# Side-chain changes in a minibinder against aspartate carbamoyltransferase

The target comes from the aspartate carbamoyltransferase of Sphingomonas sp. 28-62-11: MGFDLDRTLHTFAPKRDGGVLTVTSRDGDARQVESVRGHLEYQAKAFSGGDWANPVQIHGADMPGLAELMAARGKLTVTYRPIARGGKITFVTANTKINAALHQWFEAQNSDHGKHAGH

The starting binder is a helical protein of 65 residues: SDQEIDDIVDDIVDDILEALEKAAKASGGKGTPISRLFEAMVEPEAVRLMKRILRPIIKFLLSQQ

Computed backbone of the complex, before any changes:
């Protein structure tokens, strides 16, 4: 059982040396919160190990920044923590190319926020 | 730096709200006084206010280093 994207709020905030992704339940439903936290914890471990398969499956490998992020193993620190009603993933990198790629990916995510079917 | 201040403030607010969420659950859930406090404090306006109050304090404390 995954979480319901329509019932969650997603934020992608760039930082000087990385970025922060948050996902929280809009209604605070305990089962939705647990699903969000499990998914984010799994995704943070996957990203930390260089596995970006989920974004590739959803958006395709040609989404801005994704190719560099897939090659960034060892140069991008990815950590998860729970927060009220959800969780957050913090990305940290000292590599300027990887940071730019992360910000491009975040910008693309923010542009797609709330969009429906397209190609 | 301003980002370091903001990061610390964000972490403190995250910690406060997570602790309050746990306390609300331990209180027996919805409708208890602590659950009502949690629901009020998790509102975006309340979160922004908490950060506005904390930011100058954190900035001052970091200036003492």
């Amino acid at each position: 059982m995954g979480f319901d994207l329509d019932r969650t709020l997603h934020t992608f905030a760039p930082k000087r040396d990385g970025g922060v992704l948050t996902v929280t339940s809009r209604d605070g439903d305990a089962r939705q919160v647990e699903s969000v936290r499990g998914h984010l914890e799994y995704q943070a471990k996957a990203f930390s190990g260089g596995d970006w398969a989920n974004p590739v499956q959803i958006h395709g490998a040609d989404m801005p920044g994704l190719a560099e992020l897939m090659a960034a193993r060892g140069k991008l620190t990815v950590t998860y923590r729970p927060i009220a009603r959800g969780g957050k993933i913090t990305f940290v990198t000292a590599n300027t190319k990887i940071n730019a790629a992360l910000h491009q990916w975040f910008e693309a995510q923010n542009s797609d926020h709330g969009k429906h079917a397209g190609h | 730096s301003d980002q370091e201040i903001d990061d610390i403030v964000d972490d403190i607010v995250d910690d406060i709200l997570e602790a309050l969420e746990k306390a609300a659950k331990a209180s027996g859930g919805k409708g208890t006084p602590i659950s009502r406090l949690f629901e009020a404090m998790v509102e975006p306006e309340a979160v922004r206010l908490m950060k506005r109050i904390l930011r100058p304090i954190i900035k001052f404390l970091l200036s003492q280093q």

The target site combines the basic side chains of K15, R16, R37, R81, R85 and K88 with acidic D17 and a nonpolar stretch, P82, I83 and A84. Helix 1 of the binder presents an acidic face to it: D7 pairs with target K15, D11 and D14 with K88, D15 and E18 with R81, and E21 with R37.

All structures and binding outcomes here are computer predictions, not measurements.

## Step 1: F to W at position 38

Changing F to W at position 38 is predicted to reduce binding greatly. Binder F38, in helix 2, rests against target A84, whereas the W38 variant has no reliable bound arrangement. The larger indole ring may not fit the available space, and F38 stays.

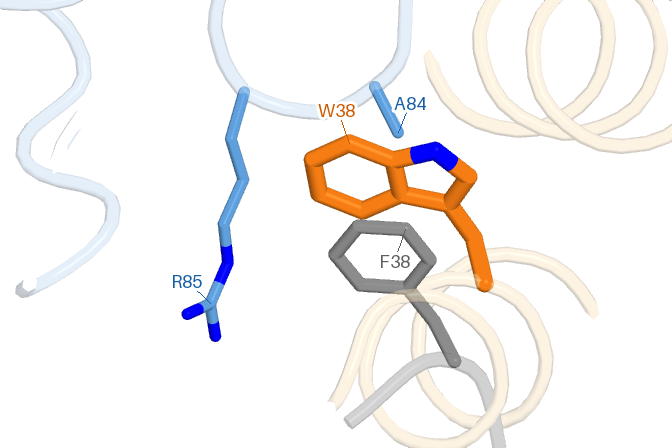
F to W at position 38 is shown with the old side chain in gray, the new one in orange, and target A84 and R85 in blue. Here and below, any dashes link polar atoms that lie close in one sampled model; the description keeps to bonds found in a majority of the models.

## Step 2: K to A at position 59

Compared with the best design so far, the binder carrying K to A at position 59 shows about the same predicted affinity. Neither residue at this helix 3 position makes lasting contact with the target, which probably explains the tolerance. K59 is retained.

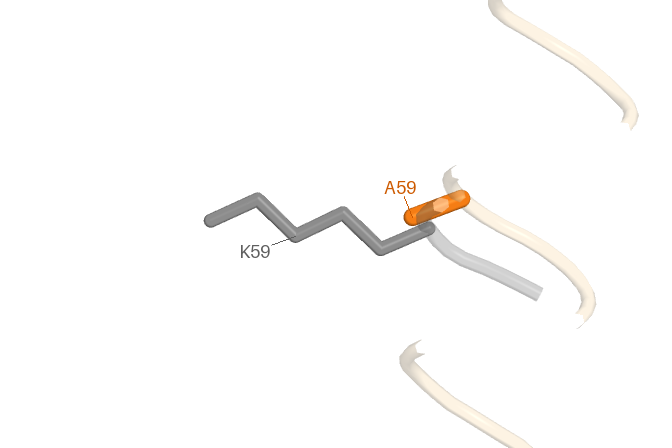
K to A at position 59, with no target residue near enough to draw.

## Step 3: Q to W at position 3

The variant with Q to W at position 3 underperforms the best design so far in modelled binding. Binder Q3, early in helix 1, lies against target K15 and R16 and hydrogen-bonds to D17 and the R16 backbone. Tryptophan preserves the packing but loses the hydrogen bonds, suggesting that the glutamine amide matters more than added surface. Q3 stays.

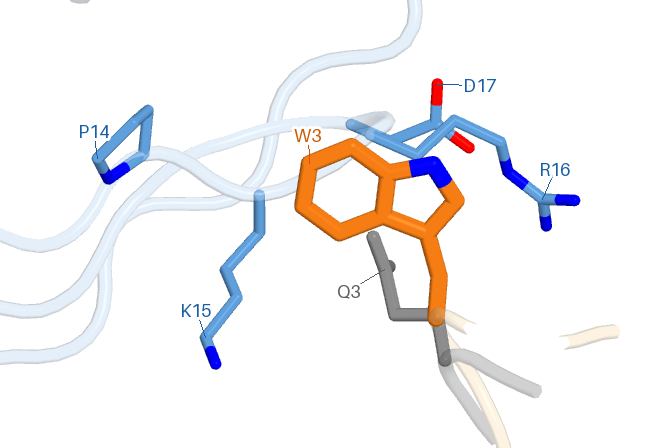
Q to W at position 3, beside target P14, K15, R16 and D17.

## Step 4: E to K at position 21

With E to K at position 21, predicted binding deteriorates sharply. Binder E21, in helix 1, forms a salt bridge with target R37, contacts A84 and hydrogen-bonds to the R85 backbone. The lysine variant cannot be placed on the target with confidence. Reversing the charge probably turns attraction to R37 into repulsion, while also removing a hydrogen-bond acceptor. The change is discarded.

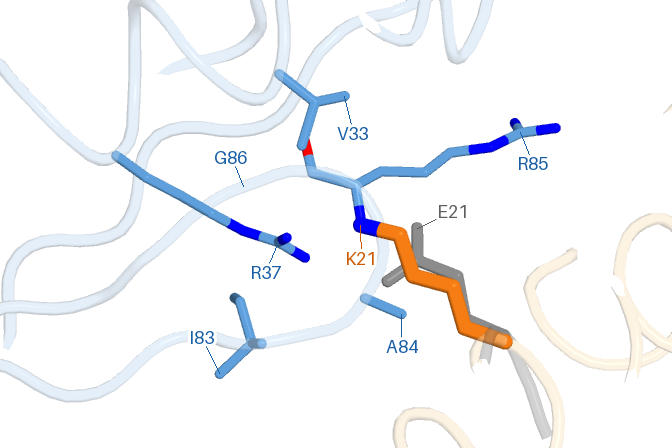
E to K at position 21, overlaid on the earlier design's pose near target R37, A84 and R85.

## Step 5: E to W at position 18

Within helix 1, E to W at position 18 decreases the binder's computed affinity. E18 forms a salt bridge with target R81 and rests on P82. W18 gives up that bridge and lies against target R37, P82 and I83. Its broader contact apparently fails to repay the lost charge pair or the cost of fitting a bulky ring. The change is not kept.

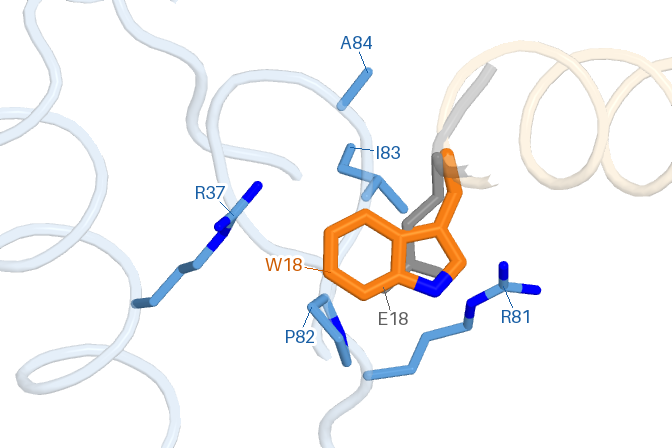
E to W at position 18, among target R37, R81, P82, I83 and A84.

## Step 6: F to L at position 38

For F to L at position 38, the prediction is weaker binding. Phenylalanine reaches target A84, but the smaller leucine holds no persistent contact. Together with step 1, this suggests a size requirement, with leucine too short and tryptophan too large. F38 remains.

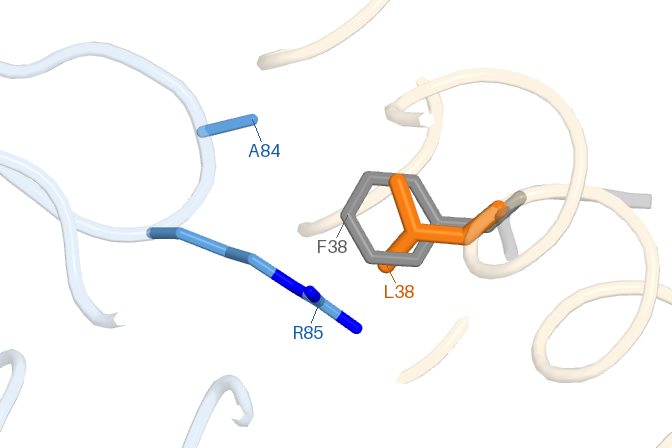
F to L at position 38, near target A84 and R85.

## Step 7: E to R at position 43

The binder carrying E to R at position 43 shows essentially no change in expected affinity. Neither side chain engages the target steadily from this loop. The contrast with step 4 suggests that the cost of a charge reversal depends on its local partners. E43 stays.

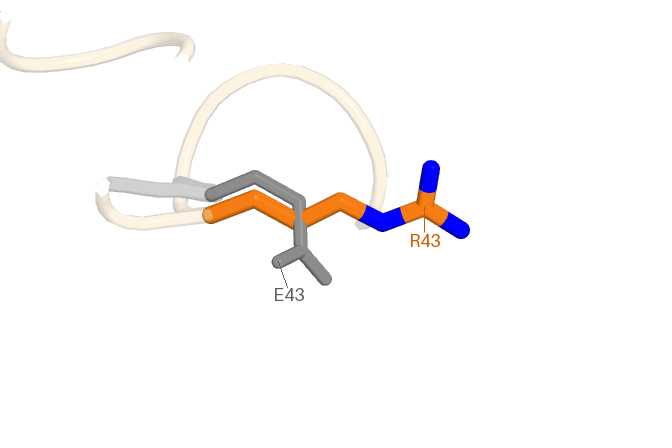
E to R at position 43, with no target residue within drawing range.

## Step 8: L to R at position 17

In predicted binding, the variant with L to R at position 17 falls far below the best design so far. Binder L17, in helix 1, only grazes target A84, yet arginine leaves the complex without a dependable pose. A long, charged side chain may disturb the packing that positions the helix. L17 is retained.

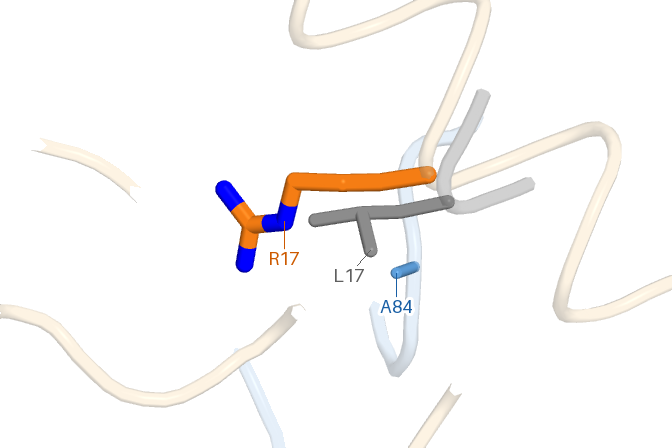
L to R at position 17, next to target A84.

## Step 9: E to L at position 18

With E to L at position 18, modelled binding improves. The salt bridge to target R81 is lost, while leucine keeps the contact with P82 and adds I83. Tryptophan also reaches these residues in step 5, so the difference probably lies in shape: a compact aliphatic group may fit this nonpolar patch better than a broad ring. L18 is carried forward in the best design so far.

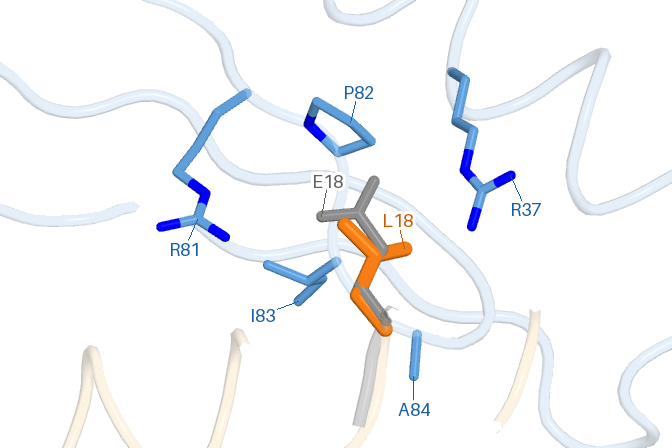
E to L at position 18, with target R37, R81, P82, I83 and A84.

## Step 10: L to V at position 17

Changing L to V at position 17 greatly decreases predicted affinity. Valine sits against target A84, which leucine only brushes, and binder D11 gains a salt bridge with target R81. These added contacts do not explain the loss. The shorter, β-branched valine may support the helix and its packing less well. L17 stays.

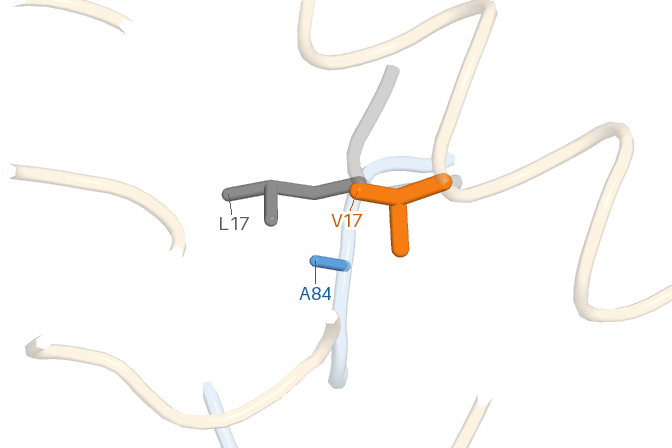
L to V at position 17, beside target A84.

## Step 11: L to F at position 17

The change of L to F at position 17 is expected to reduce binding severely. Both residues make only glancing contact with target A84, so the contacts offer no explanation. Since arginine, valine and phenylalanine all fare badly, the position appears to need leucine's particular shape as well as its nonpolar character. The change is dropped.

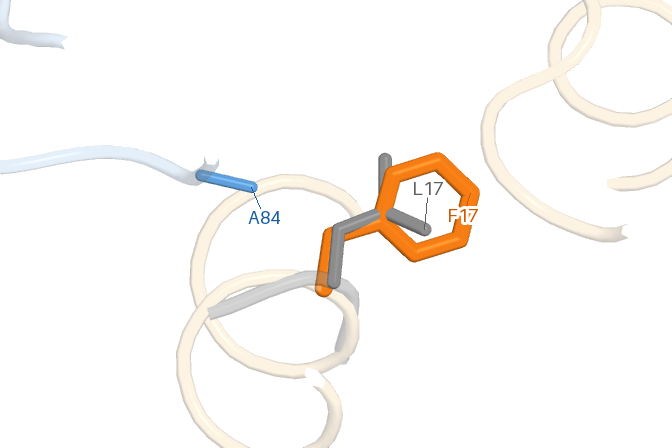
L to F at position 17, near target A84.

## Step 12: I to T at position 8

Compared with the best design so far, the binder carrying I to T at position 8 gains predicted affinity. Neither residue at this helix 1 position touches the target consistently, so the contacts do not account for the gain. A smaller, more polar side chain might subtly alter how the helix sits. T8 is carried forward alongside L18.

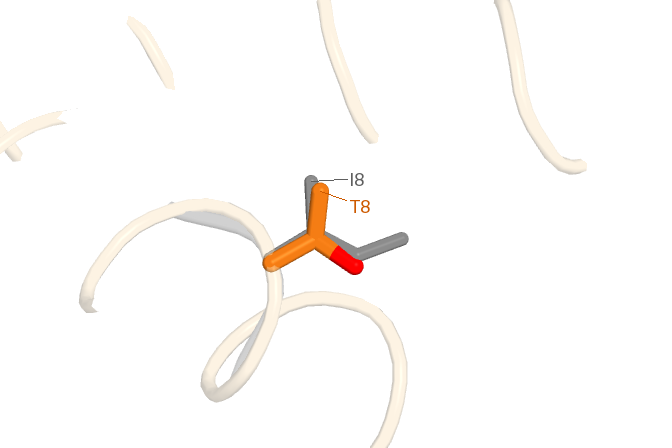
I to T at position 8, with no target residue close enough to show.

## Step 13: R to K at position 36

The variant with R to K at position 36 roughly parallels the best design so far in computed binding. This helix 2 change preserves the positive charge, and neither side chain has a regular partner on the target. R36 stays.

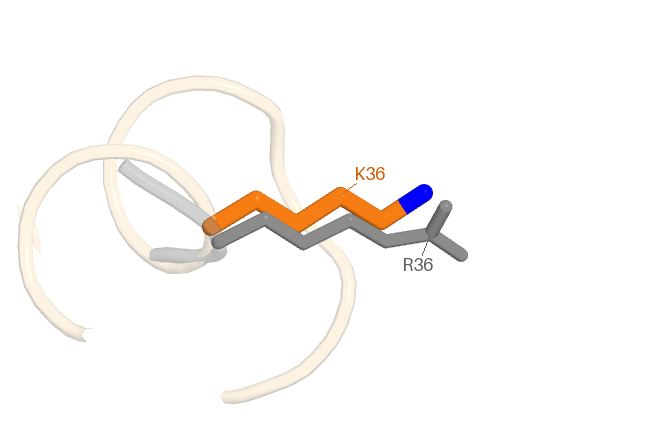
R to K at position 36, too far from target residues for any to be drawn.

## Step 14: S to T at position 1

With S to T at position 1, predicted binding deteriorates. At the binder's N terminus, serine and threonine both just brush target R16. Threonine keeps the hydroxyl and adds a methyl group, but the contacts do not reveal why this is unfavorable. S1 is retained.

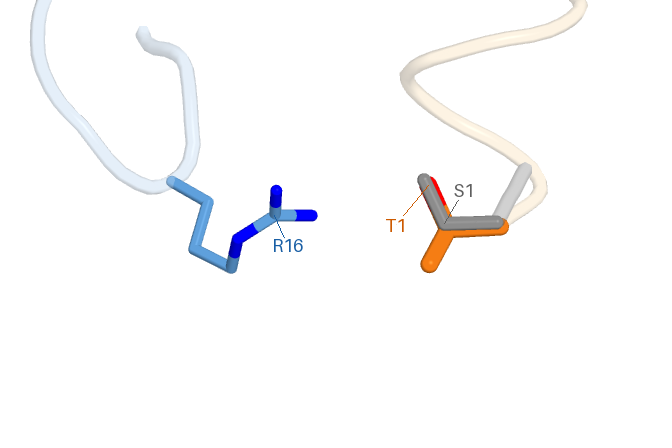
S to T at position 1, beside target R16.

## Step 15: K to I at position 25

Within helix 1, K to I at position 25 leaves modelled affinity about the same. In the starting design, binder K25 lies near the like charge of target R37. In the best design so far it has no stable target contact, nor does isoleucine, so there may be little repulsion left to relieve. K25 stays.

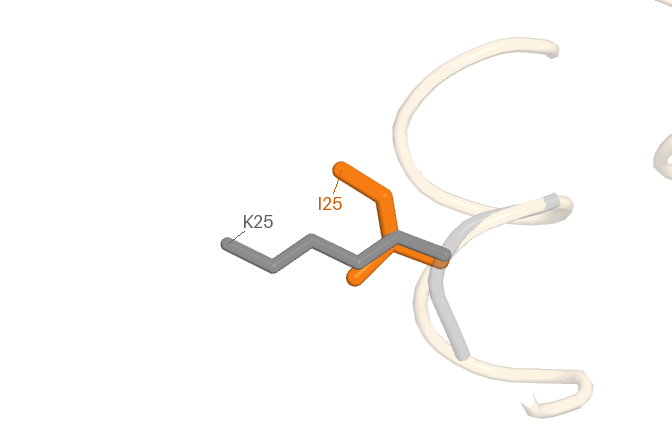
K to I at position 25, with no target residue near enough to appear.

## Step 16: L to M at position 62

Changing L to M at position 62 is predicted to do little to binding. One nonpolar residue replaces another in helix 3, and neither maintains contact with the target. The change is not kept.

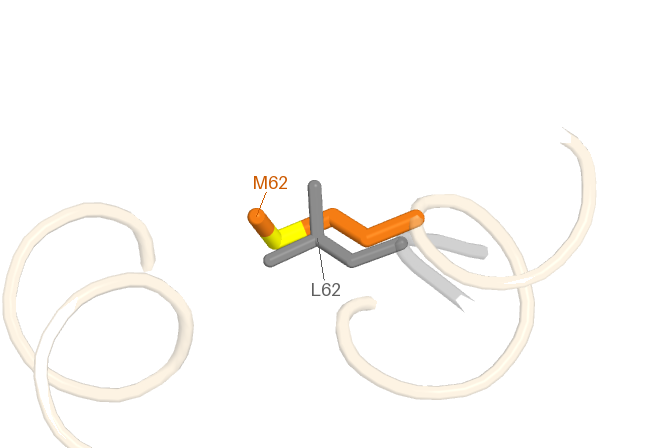
L to M at position 62, with no target residue in range.

## Step 17: E to D at position 39

The binder carrying E to D at position 39 shows no appreciable change in predicted affinity. From helix 2, either acid forms a salt bridge with target R85, so the shorter side chain appears to reach well enough. Binder F38 also gains contact with R85, without evident benefit. E39 stays.

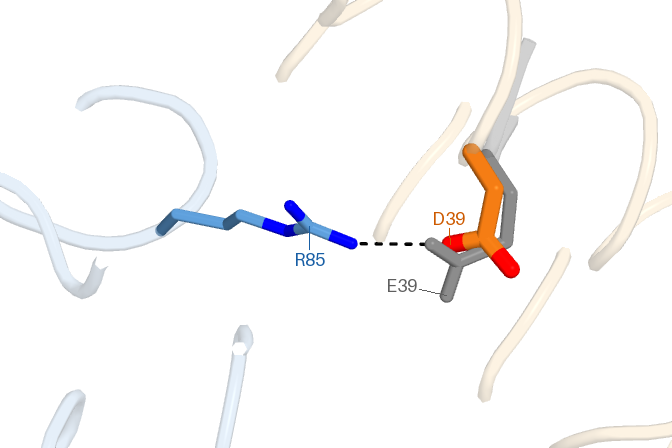
E to D at position 39, next to target R85.

## The final design

The overall best design combines E to L at position 18 with I to T at position 8. Its interface is modelled with confidence, and it is predicted to bind far better than the starting design.

Final sequence: SDQEIDDTVDDIVDDILLALEKAAKASGGKGTPISRLFEAMVEPEAVRLMKRILRPIIKFLLSQQ

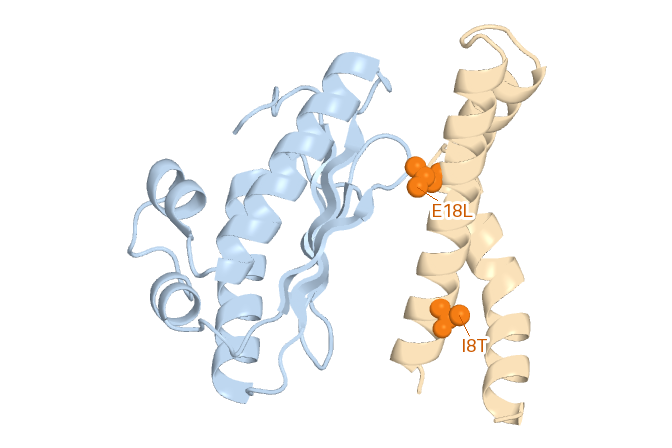
The final complex, with the target in pale blue, the binder in pale orange and the side chains that differ from the start as orange spheres.

## What this target wants from a binder

The predictions favor an acidic helix with a compact nonpolar contact set into it. Binder D7, D14, D15 and E21 pair with target K15, K88, R81 and R37, respectively, although of these only E21 is tested directly. Leucine at position 18 suits target P82 and I83 better than glutamate or tryptophan, and glutamine at position 3 supplies hydrogen bonds to target R16 and D17. From helix 2, phenylalanine at position 38 meets target A84, while V42 and an acid at position 39 engage R85.

The predictions also favor L17, T8 and S1, despite their scant or absent target contact. They argue against a positive charge at position 21, tryptophan at positions 3, 18 or 38, leucine at position 38, and each replacement tried for L17. The changes at positions 25, 36, 43, 59 and 62, none of which holds a target contact, offer no predicted advantage.